# Fitting a nanobody to a winged helix-turn-helix regulator

How does a binder grip a surface that mixes oily patches with exposed charges? The site on this target, a winged helix-turn-helix transcriptional regulator from Lacticaseibacillus, spans helices and loops where methionines and alanines lie beside charged and polar groups. Covering nonpolar atoms is generally favorable, but polar groups that lose their water need new partners.

The target sequence, possibly one domain of the protein: MAYSSAQQEALKEFKQDIGHLNALSNTNRQRLIMMLGAAKNNSGVKVSDLADAIGLSQPATSHHLKRLKDIGMVASRHEGNMIYYYLTLDDTIARLERLASALRRQTEEYETGESQDS

The starting binder, a nanobody (VHH): DVQLQESGGGSVQAGGSLTLSCTASGLSGGILMSGWYRQAPGKERELIATIMFDGQTFYKDSVQGRFIITRDNTGDNTKSTVTLQMNRLKPEDTAVYYCNTLDRSSGRMTWGQGTRVTVSS

The two are predicted to dock like this:
């Protein structure tokens, strides 16, 4: 059974975004993202402060931050011997918007029965 | 600059209660998180409770169920008070207690001077 054009788009987006979806599924990583987003400065937040806020060790916190950094959800900067993390969510937001649009189009095709073929 | 004023320490018999208070002033955008820490004689300072900007809390296992952290943002533009209600106190809770506050806009952490709590058996 062949997928429609909208179904193919949705499946493509799922496959391309699996790493981002997996990163967002963890409660500790969600808390880190929320805390970094709530900071009103572009300098970021120190790892030790993030660890204290969520009640994890610094190594465990650094491990979560590295996973987020590896997929581009956060970045780090060095200031002296200190490492600060900050959000870099533009690409992730674009991916989630593409997925949502693809799923919406699939739903609209079902309701109307229309094909995407010209 | 953020200033912290701690109060509420003292001596109490085992089983008793104390309330510690930590008022932050000079905030620029509110609190990202606040915490209570303690340091017993001969030990390292340990985190015991935190409260985040959205009200989520964390408690160390040794105080879970006995201590309650809360926050009141009286005068949102300038002040916030973080409170630690300590119930069913034990001699092992004897320590100097410190609050800290991470300012949301500057990202600077400020520490209190410490408040002594003594629990007698």
């Amino acid at each position: 059974m062949a997928y429609s054009s909208a179904q193919q788009e949705a499946l493509k987006e799922f496959k391309q975004d699996i790493g981002h979806l997996n990163a967002l599924s963890n409660t500790n990583r969600q808390r880190l993202i929320m805390m970094l987003g709530a900071a009103k400065n572009n300098s970021g937040v120190k790892v030790s402060d993030l660890a204290d806020a969520i009640g994890l060790s610094q190594p465990a916190t650094s491990h979560h931050l590295k996973r987020l950094k590896d997929i581009g959800m956060v970045a780090s900067r060095h200031e002296g011997n200190m490492i600060y993390y900050y959000l870099t969510l533009d690409d992730t937001i674009a991916r989630l918007e593409r997925l949502a649009s693809a799923l919406r189009r699939q739903t609209e095709e079902y309701e109307t029965g229309e094909s995407q073929d010209s | 600059d953020v200033q912290l004023q701690e109060s509420g320490g003292g001596s109490v018999q085992a089983g008793g209660s104390l309330t510690l208070s930590c008022t932050a002033s000079g905030l620029s955008g509110g609190i990202l998180m606040s915490g209570w820490y303690r340091q017993a004689p001969g030990k390292e300072r340990e985190l015991i409770a935190t409260i985040m900007f959205d009200g989520q809390t964390f408690y160390k296992d040794s105080v879970q169920g006995r201590f309650i952290i809360t926050r009141d943002n009286t005068g949102d533009n300038t002040k916030s008070t973080v409170t630690l209600q300590m119930n069913r106190l034990k001699p092992e809770d004897t320590a100097v207690y410190y609050c800290n506050t991470l300012d949301r806009s500057s990202g600077r952490m400020t520490w209190g001077q410490g408040t002594r709590v003594t629990v007698s058996s």

Numbering runs sequentially along each chain and follows no antibody scheme. All structures and binding effects here, however plausible, are computed predictions rather than measurements.

In the starting model, the binder's CDR1 and CDR2 loops cover a nonpolar patch formed by target Met34, Met35 and Ala38. CDR3 reaches target Ala38, Lys40 and Asp49, while framework Tyr37 and Leu47 meet target Asp52. Each round mutates the parent, meaning the best design so far, and is judged against it.

## 1. Histidine at position 53

The mutant has histidine in place of Phe53 in CDR2; predicted binding is greatly diminished. The parent's phenylalanine rests against target Met34 and Ala38, whereas the mutant cannot be placed on the target with confidence. Histidine's more polar ring may suit this oily patch poorly. The parent stays.

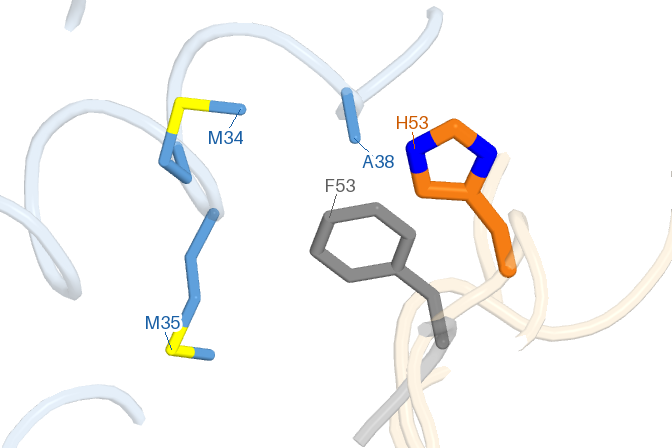
Histidine in place of binder Phe53 near target Met34, Met35 and Ala38, with the old side chain gray, the new one orange and target residues blue. Here and below, any dashes link polar atoms that lie close in one sampled model; the text goes by what most predictions agree on, which may be fewer bonds.

## 2. Leucine at position 53

Carrying leucine in place of Phe53, the binder is predicted to bind far worse than the parent, which is kept. No reliable model shows what becomes of the contacts with target Met34 and Ala38. Leucine is nonpolar, so hydrophobicity alone is apparently insufficient; shape and surroundings probably matter too.

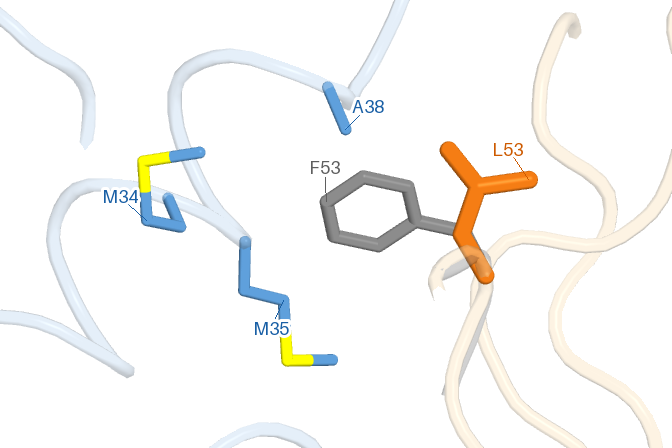
Leucine in place of binder Phe53, laid onto the earlier pose, near target Met34, Met35 and Ala38.

## 3. Positions 29 and 58

With glutamine in place of Gly29 in CDR1 and alanine in place of Phe58 in CDR2, the predicted call is worse. In the parent, Gly29 only grazes target Lys40, and Phe58 lies against target Gly55. Losing the ring or restricting the flexible glycine could be responsible, but the mutant's placement is uncertain and the mutations are not separated. Neither is kept.

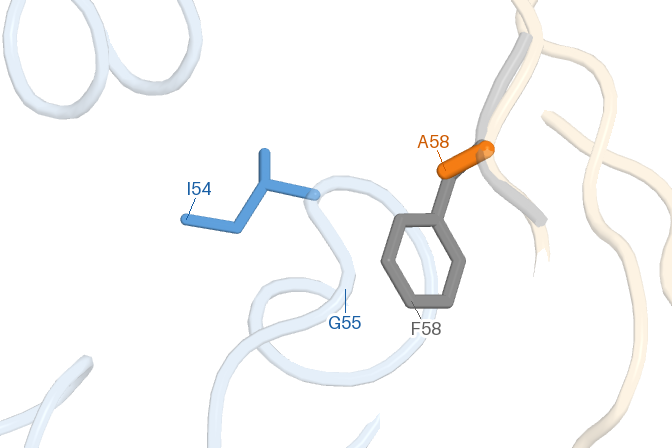
Alanine in place of binder Phe58, near target Ile54 and Gly55.

## 4. Glutamate at position 53

For the variant with glutamate in place of Phe53, predicted affinity declines steeply, and the parent stands. Again no dependable complex emerges. Target Met34 and Ala38, the ring's former partners, offer nothing to balance a carboxylate, so burying one here would probably be costly.

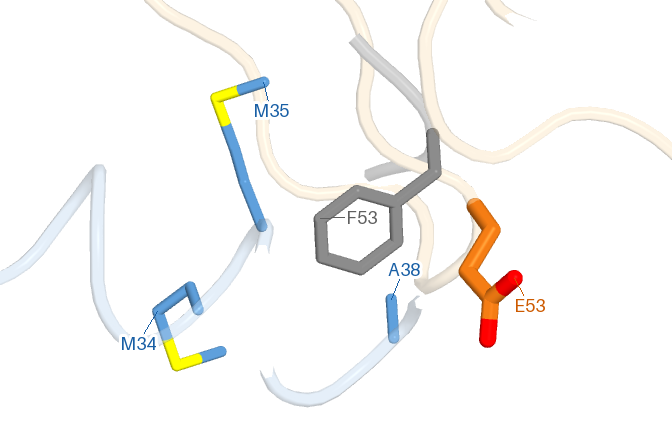
Glutamate in place of binder Phe53, near target Met34, Met35 and Ala38.

## 5. Arginine at position 50

This mutant has arginine in place of Thr50 in CDR2; computed binding is sharply diminished. The parent's threonine hydrogen-bonds to the backbone of target Ala53, while the mutant has no trustworthy binding geometry. A long, charged side chain may not fit where a short one approaches the target backbone so closely. The mutation is dropped.

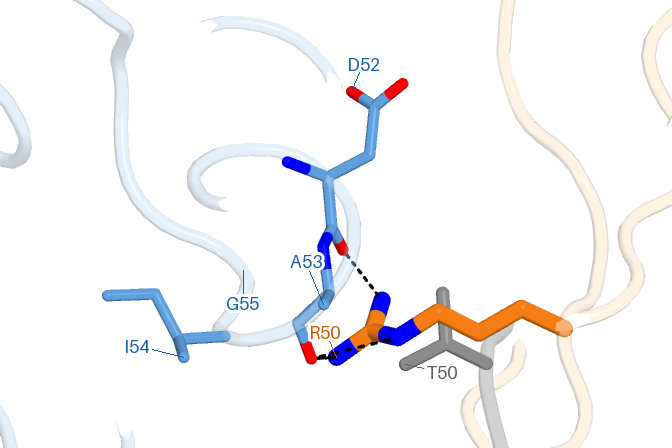
Arginine in place of binder Thr50, near target Asp52, Ala53, Ile54 and Gly55.

## 6. Positions 56 and 107

Carrying aspartate in place of Gln56 in CDR2 and asparagine in place of Gly107 in CDR3, the binder is expected to bind better than the parent. Gln56 hardly reaches target Arg31, but aspartate forms a salt bridge with it. Gly107 only skims target Asn41, whereas asparagine hydrogen-bonds to target Asn41, Ser43 and the backbone of Gly44.

Both make chemical sense: a carboxylate complements arginine, and an amide can both donate and accept hydrogen bonds along a polar loop. Their separate contributions are unknown, and both enter the new parent.

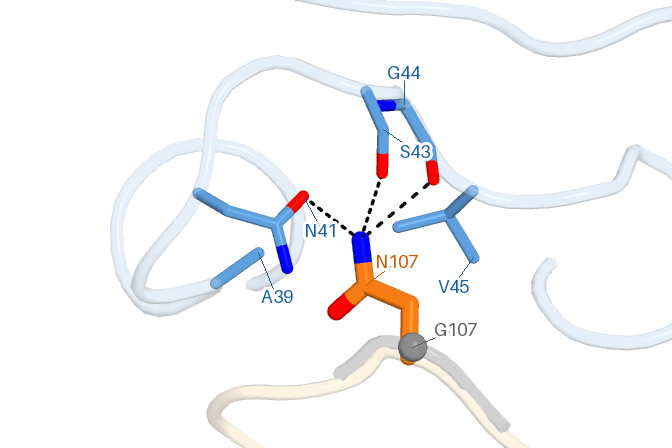
Asparagine in place of binder Gly107, near target Ala39, Asn41, Ser43, Gly44 and Val45.

## 7. Positions 33 and 58

With asparagine in place of Met33 in CDR1 and threonine in place of Phe58, the predicted call is about even. Methionine touches target Met35, Asp52 and Ala53; asparagine keeps only Ala53, adding a hydrogen bond to its backbone. Thr58 gives up target Gly55 and just brushes target Arg31.

Binder Leu47 shifts from target Asp52 to Gly55, and binder Met52 from target Ala53 to Arg31, so gains may offset losses. The parent is retained, though neither original side chain seems indispensable.

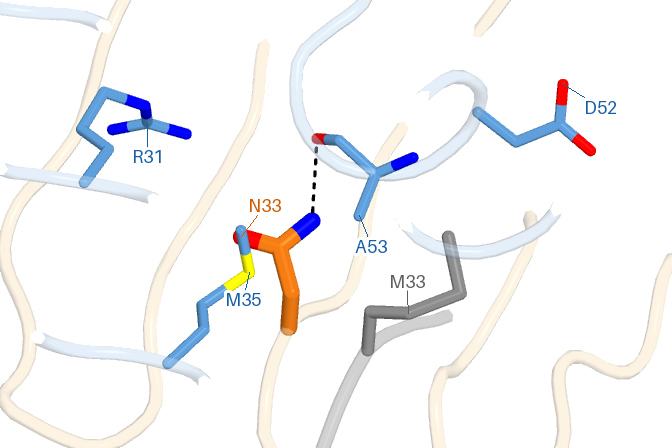
Asparagine in place of binder Met33, near target Arg31, Met35, Asp52 and Ala53.

## 8. Positions 50 and 58

For the variant with tryptophan in place of Thr50 and arginine in place of Phe58, modelled affinity declines greatly. Tryptophan still hydrogen-bonds to the backbone of target Ala53, and both new side chains press against target Arg31. That puts the binder's Arg58 beside another positive charge. Binder Met33, Tyr37 and Leu47 also lose contacts with target Asp52. Crowding, repulsion or both may be at work, and the pair is discarded.

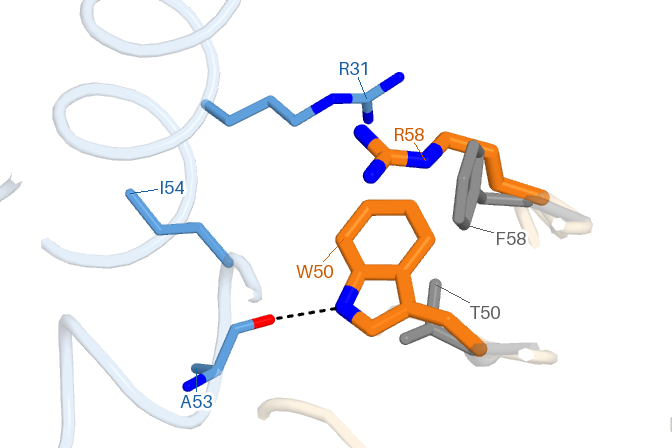
Tryptophan in place of binder Thr50 and arginine in place of Phe58, near target Arg31, Ala53 and Ile54, with the old binder laid onto the new pose.

## 9. Positions 29, 53, 58 and 104

The mutant has aspartate in place of Gly29, tyrosine in place of Phe53, asparagine in place of Phe58 and tryptophan in place of Arg104; predicted binding is greatly diminished. In the parent, CDR3's Arg104 packs against target Ala38 and Lys40 and hydrogen-bonds to their backbones, despite sharing the lysine's charge. The phenylalanines cover the target's nonpolar patch and Gly55, while Gly29 makes little contact. With no credible complex, the loss cannot be traced to any one mutation, and none is kept.

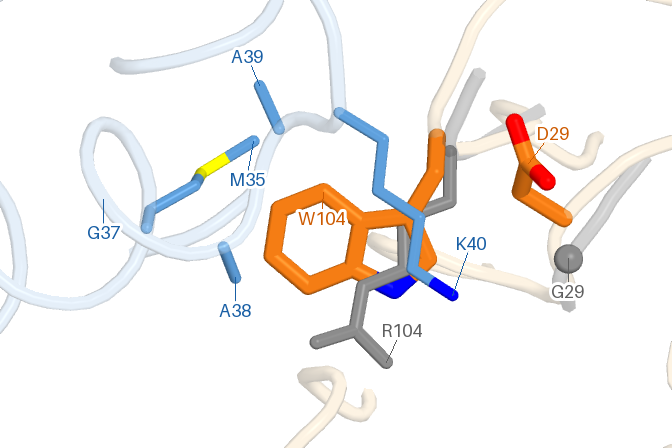
Tryptophan in place of binder Arg104 and aspartate in place of Gly29, laid onto the earlier pose, near target Met35 and Gly37 through Lys40.

## 10. Valine at position 102

Carrying valine in place of Leu102 in CDR3, the binder is predicted to bind far worse than the parent, which stays. Leucine makes only glancing contact with target Met35, Val45 and Asp49, and the mutant's position is unresolved. The contacts do not explain so large a loss; leucine may help support the shape of CDR3.

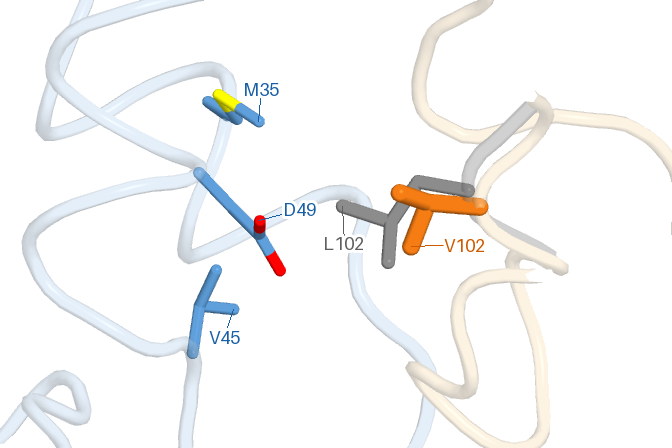
Valine in place of binder Leu102, near target Met35, Val45 and Asp49.

## 11. Positions 32, 33, 102 and 109

With phenylalanine in place of Leu32, tyrosine in place of Met33, arginine in place of Leu102 and histidine in place of Met109, the predicted call is far worse. In the parent, CDR1's Leu32 nestles against target Met35, Ala38 and Ala39, with Met33 and Leu102 also near that methionine. CDR3's Met109 lies on target Asp49. Rigid rings and a new charge may overcrowd this region, but no reliable complex shows which mutation matters. All are dropped.

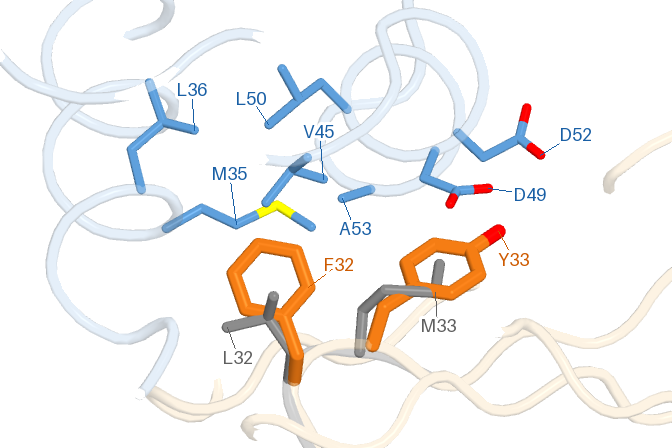
Phenylalanine in place of binder Leu32 and tyrosine in place of Met33, laid onto the earlier pose, near target Met35, Val45, Asp49, Asp52 and Ala53.

## 12. Arginine at position 107

For the variant with arginine in place of Asn107, computed affinity declines sharply, so asparagine stays. Arginine retains hydrogen bonds to target Ser43 and the Gly44 backbone and packs against target Ala39, but loses the bond to target Asn41. That modest change hardly accounts for the drop. A long, positive side chain may simply suit this loop less well than a compact, neutral amide.

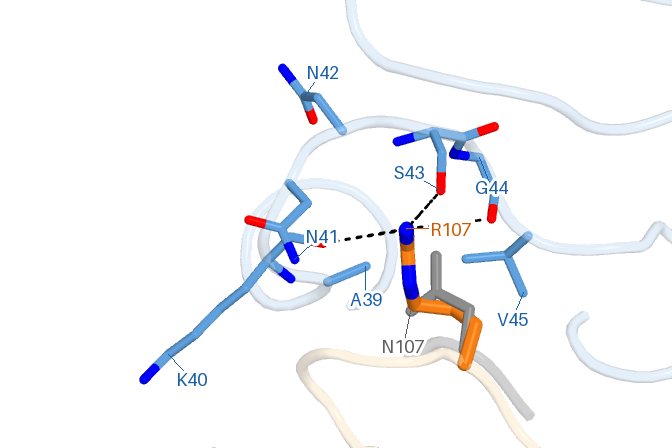
Arginine in place of binder Asn107, near the target stretch from Ala39 to Val45.

## 13. Isoleucine at position 32

The mutant has isoleucine in place of Leu32; predicted binding is enhanced, and this becomes the parent. Both isomers contact target Met35, Ala38 and Ala39, so the visible differences lie elsewhere. Binder Tyr37 now hydrogen-bonds to the backbone of target Asp52 instead of its side chain. Binder Leu47 moves onto target Ile54 and Gly55, and both it and Met33 leave that aspartate. The altered branching may seat the binder a little differently.

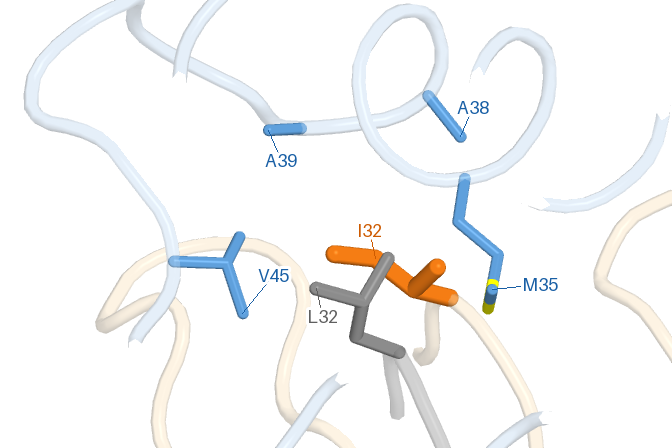
Isoleucine in place of binder Leu32, near target Met35, Ala38, Ala39 and Val45.

## 14. Positions 52 and 53

Carrying tyrosine in place of Met52 and valine in place of Phe53, both in CDR2, the binder is expected to bind about like the parent, which is kept. Tyrosine preserves methionine's contact with target Met35, adds packing on target Arg31 and hydrogen-bonds to the backbone of target Ala53. Valine holds target Ala38 but loses Met34.

Binder Asp56 regains its salt bridge to target Arg31, absent in the parent's model, and the backbone of binder Thr57 bonds to that arginine too. These gains may compensate for the missing phenylalanine, though valine is never tested alone.

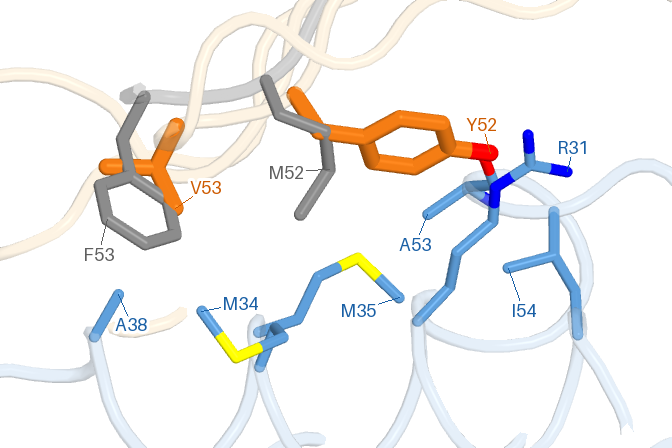
Tyrosine in place of binder Met52 and valine in place of Phe53, near target Arg31, Met34, Met35, Ala38, Ala53 and Ile54.

## 15. Positions 29 and 107

With phenylalanine in place of Gly29 and glycine in place of Asn107, the predicted call is worse. Phe29 gains contact with target Lys40, but Gly107 forfeits hydrogen bonds to target Ser43 and Gly44 and close packing on target Gly44 and Val45. Losing the amide is a plausible cause, consistent with round 6, although the ring's effect is not isolated. The parent stands.

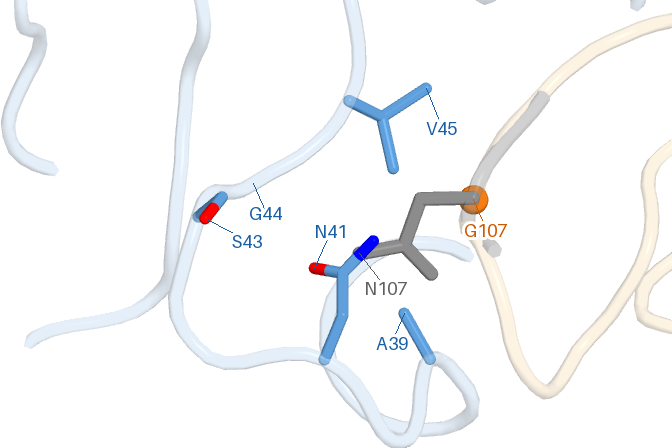
Glycine in place of binder Asn107, near target Ala39, Asn41, Ser43, Gly44 and Val45.

## 16. Serine at position 33

For the variant with serine in place of Met33, predicted affinity holds roughly steady. In this parent, methionine packs only against target Ala53; serine faintly touches that residue and target Met35. The long side chain apparently contributes little, but shortening it brings no clear gain, so it stays.

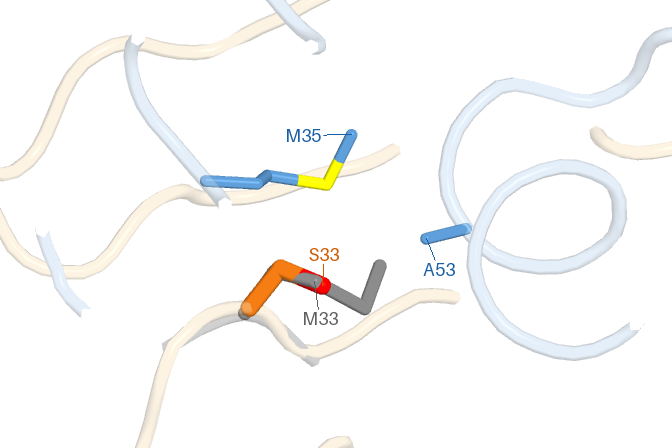
Serine in place of binder Met33, near target Met35 and Ala53.

## 17. Positions 32, 50, 52 and 53

The mutant has leucine in place of Ile32, serine in place of Thr50, tyrosine in place of Met52 and valine in place of Phe53; predicted binding is enhanced. Leu32 keeps isoleucine's partners, and Ser50, like the parent's threonine, only skirts target Ala53. Tyr52 and Val53 repeat their contacts from round 14, as do Asp56 and Thr57 with target Arg31. Binder Asp54 now lies against target Met34, which Val53 leaves uncovered.

Only Leu32 and Ser50 distinguish this design from round 14, and their own contacts do not explain the gain. Perhaps the smaller serine or the altered branching helps accommodate the tyrosine. The whole set passes into the new parent.

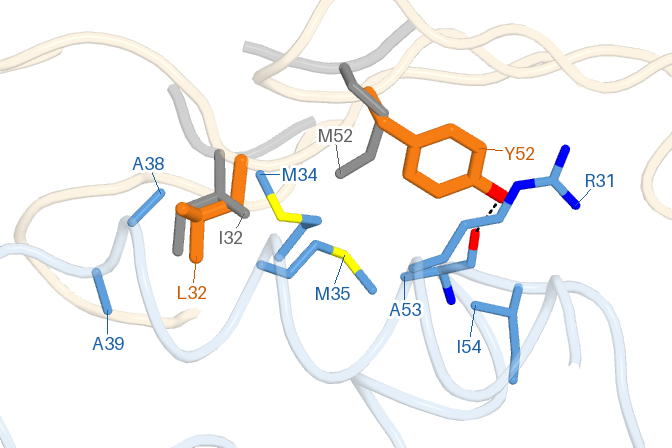
Leucine in place of binder Ile32 and tyrosine in place of Met52, near target Arg31, Met34, Met35, Ala38, Ala39, Ala53 and Ile54.

## 18. Isoleucine at position 33

Carrying isoleucine in place of Met33, the binder is predicted to bind far worse than the parent, which is retained. Methionine rests on target Ala53, while the mutant yields no convincing complex. Since serine is tolerated in an earlier parent, lost packing seems an unlikely cause. Isoleucine's bulk close to the backbone may instead crowd its neighbors or distort CDR1.

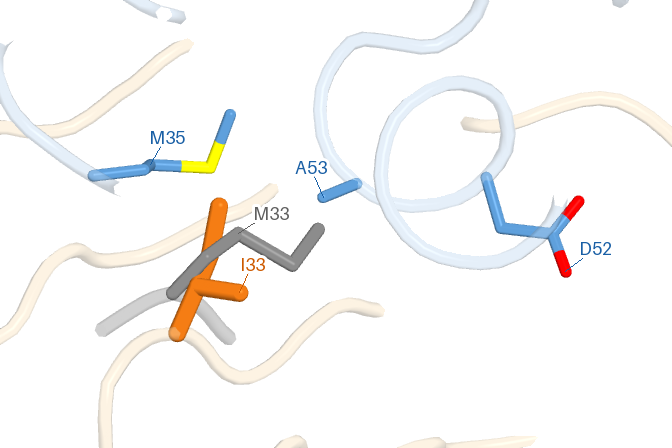
Isoleucine in place of binder Met33, near target Met35, Asp52 and Ala53.

## What this target wants from a binder

The best design comes from round 17. It has a confidently modelled interface and is predicted to bind far better than the starting nanobody, from which it differs by Ser50, Tyr52, Val53, Asp56 and Asn107.

Its sequence: DVQLQESGGGSVQAGGSLTLSCTASGLSGGILMSGWYRQAPGKERELIASIYVDGDTFYKDSVQGRFIITRDNTGDNTKSTVTLQMNRLKPEDTAVYYCNTLDRSSNRMTWGQGTRVTVSS

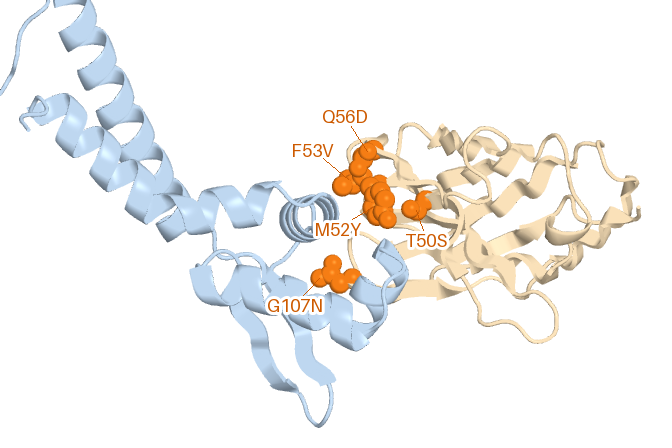
The final complex, with the target pale blue, the binder pale orange and side chains that differ from the start as orange spheres.

On the nonpolar patch around target Met35 and Ala38, the predictions favor leucine or isoleucine at binder position 32, depending on context. Beside it they favor Tyr52 with Val53, in the company of Leu32 and a small Ser50. The tyrosine supplies both a ring for packing and a hydrogen bond to the target backbone.

Around that patch they favor matched polar groups: an acidic side chain at binder position 56 facing target Arg31, and a compact amide at 107 along the target loop from Asn41 to Val45. Binder Arg104 holds the backbone of target Ala38 and Lys40, while Tyr37, Leu47, Met109 and Trp111 cover the target stretch from Asp49 to Gly55, though none of these is tested alone.

As single mutations, the predictions disfavor arginine at binder position 50 or 107, histidine, leucine or glutamate at 53, isoleucine at 33 and valine at 102. More tentatively, they warn against bulk at 50 combined with a positive charge near target Arg31. Even conservative swaps deserve checking, because in these models shape and neighbors seem to matter as much as chemical class.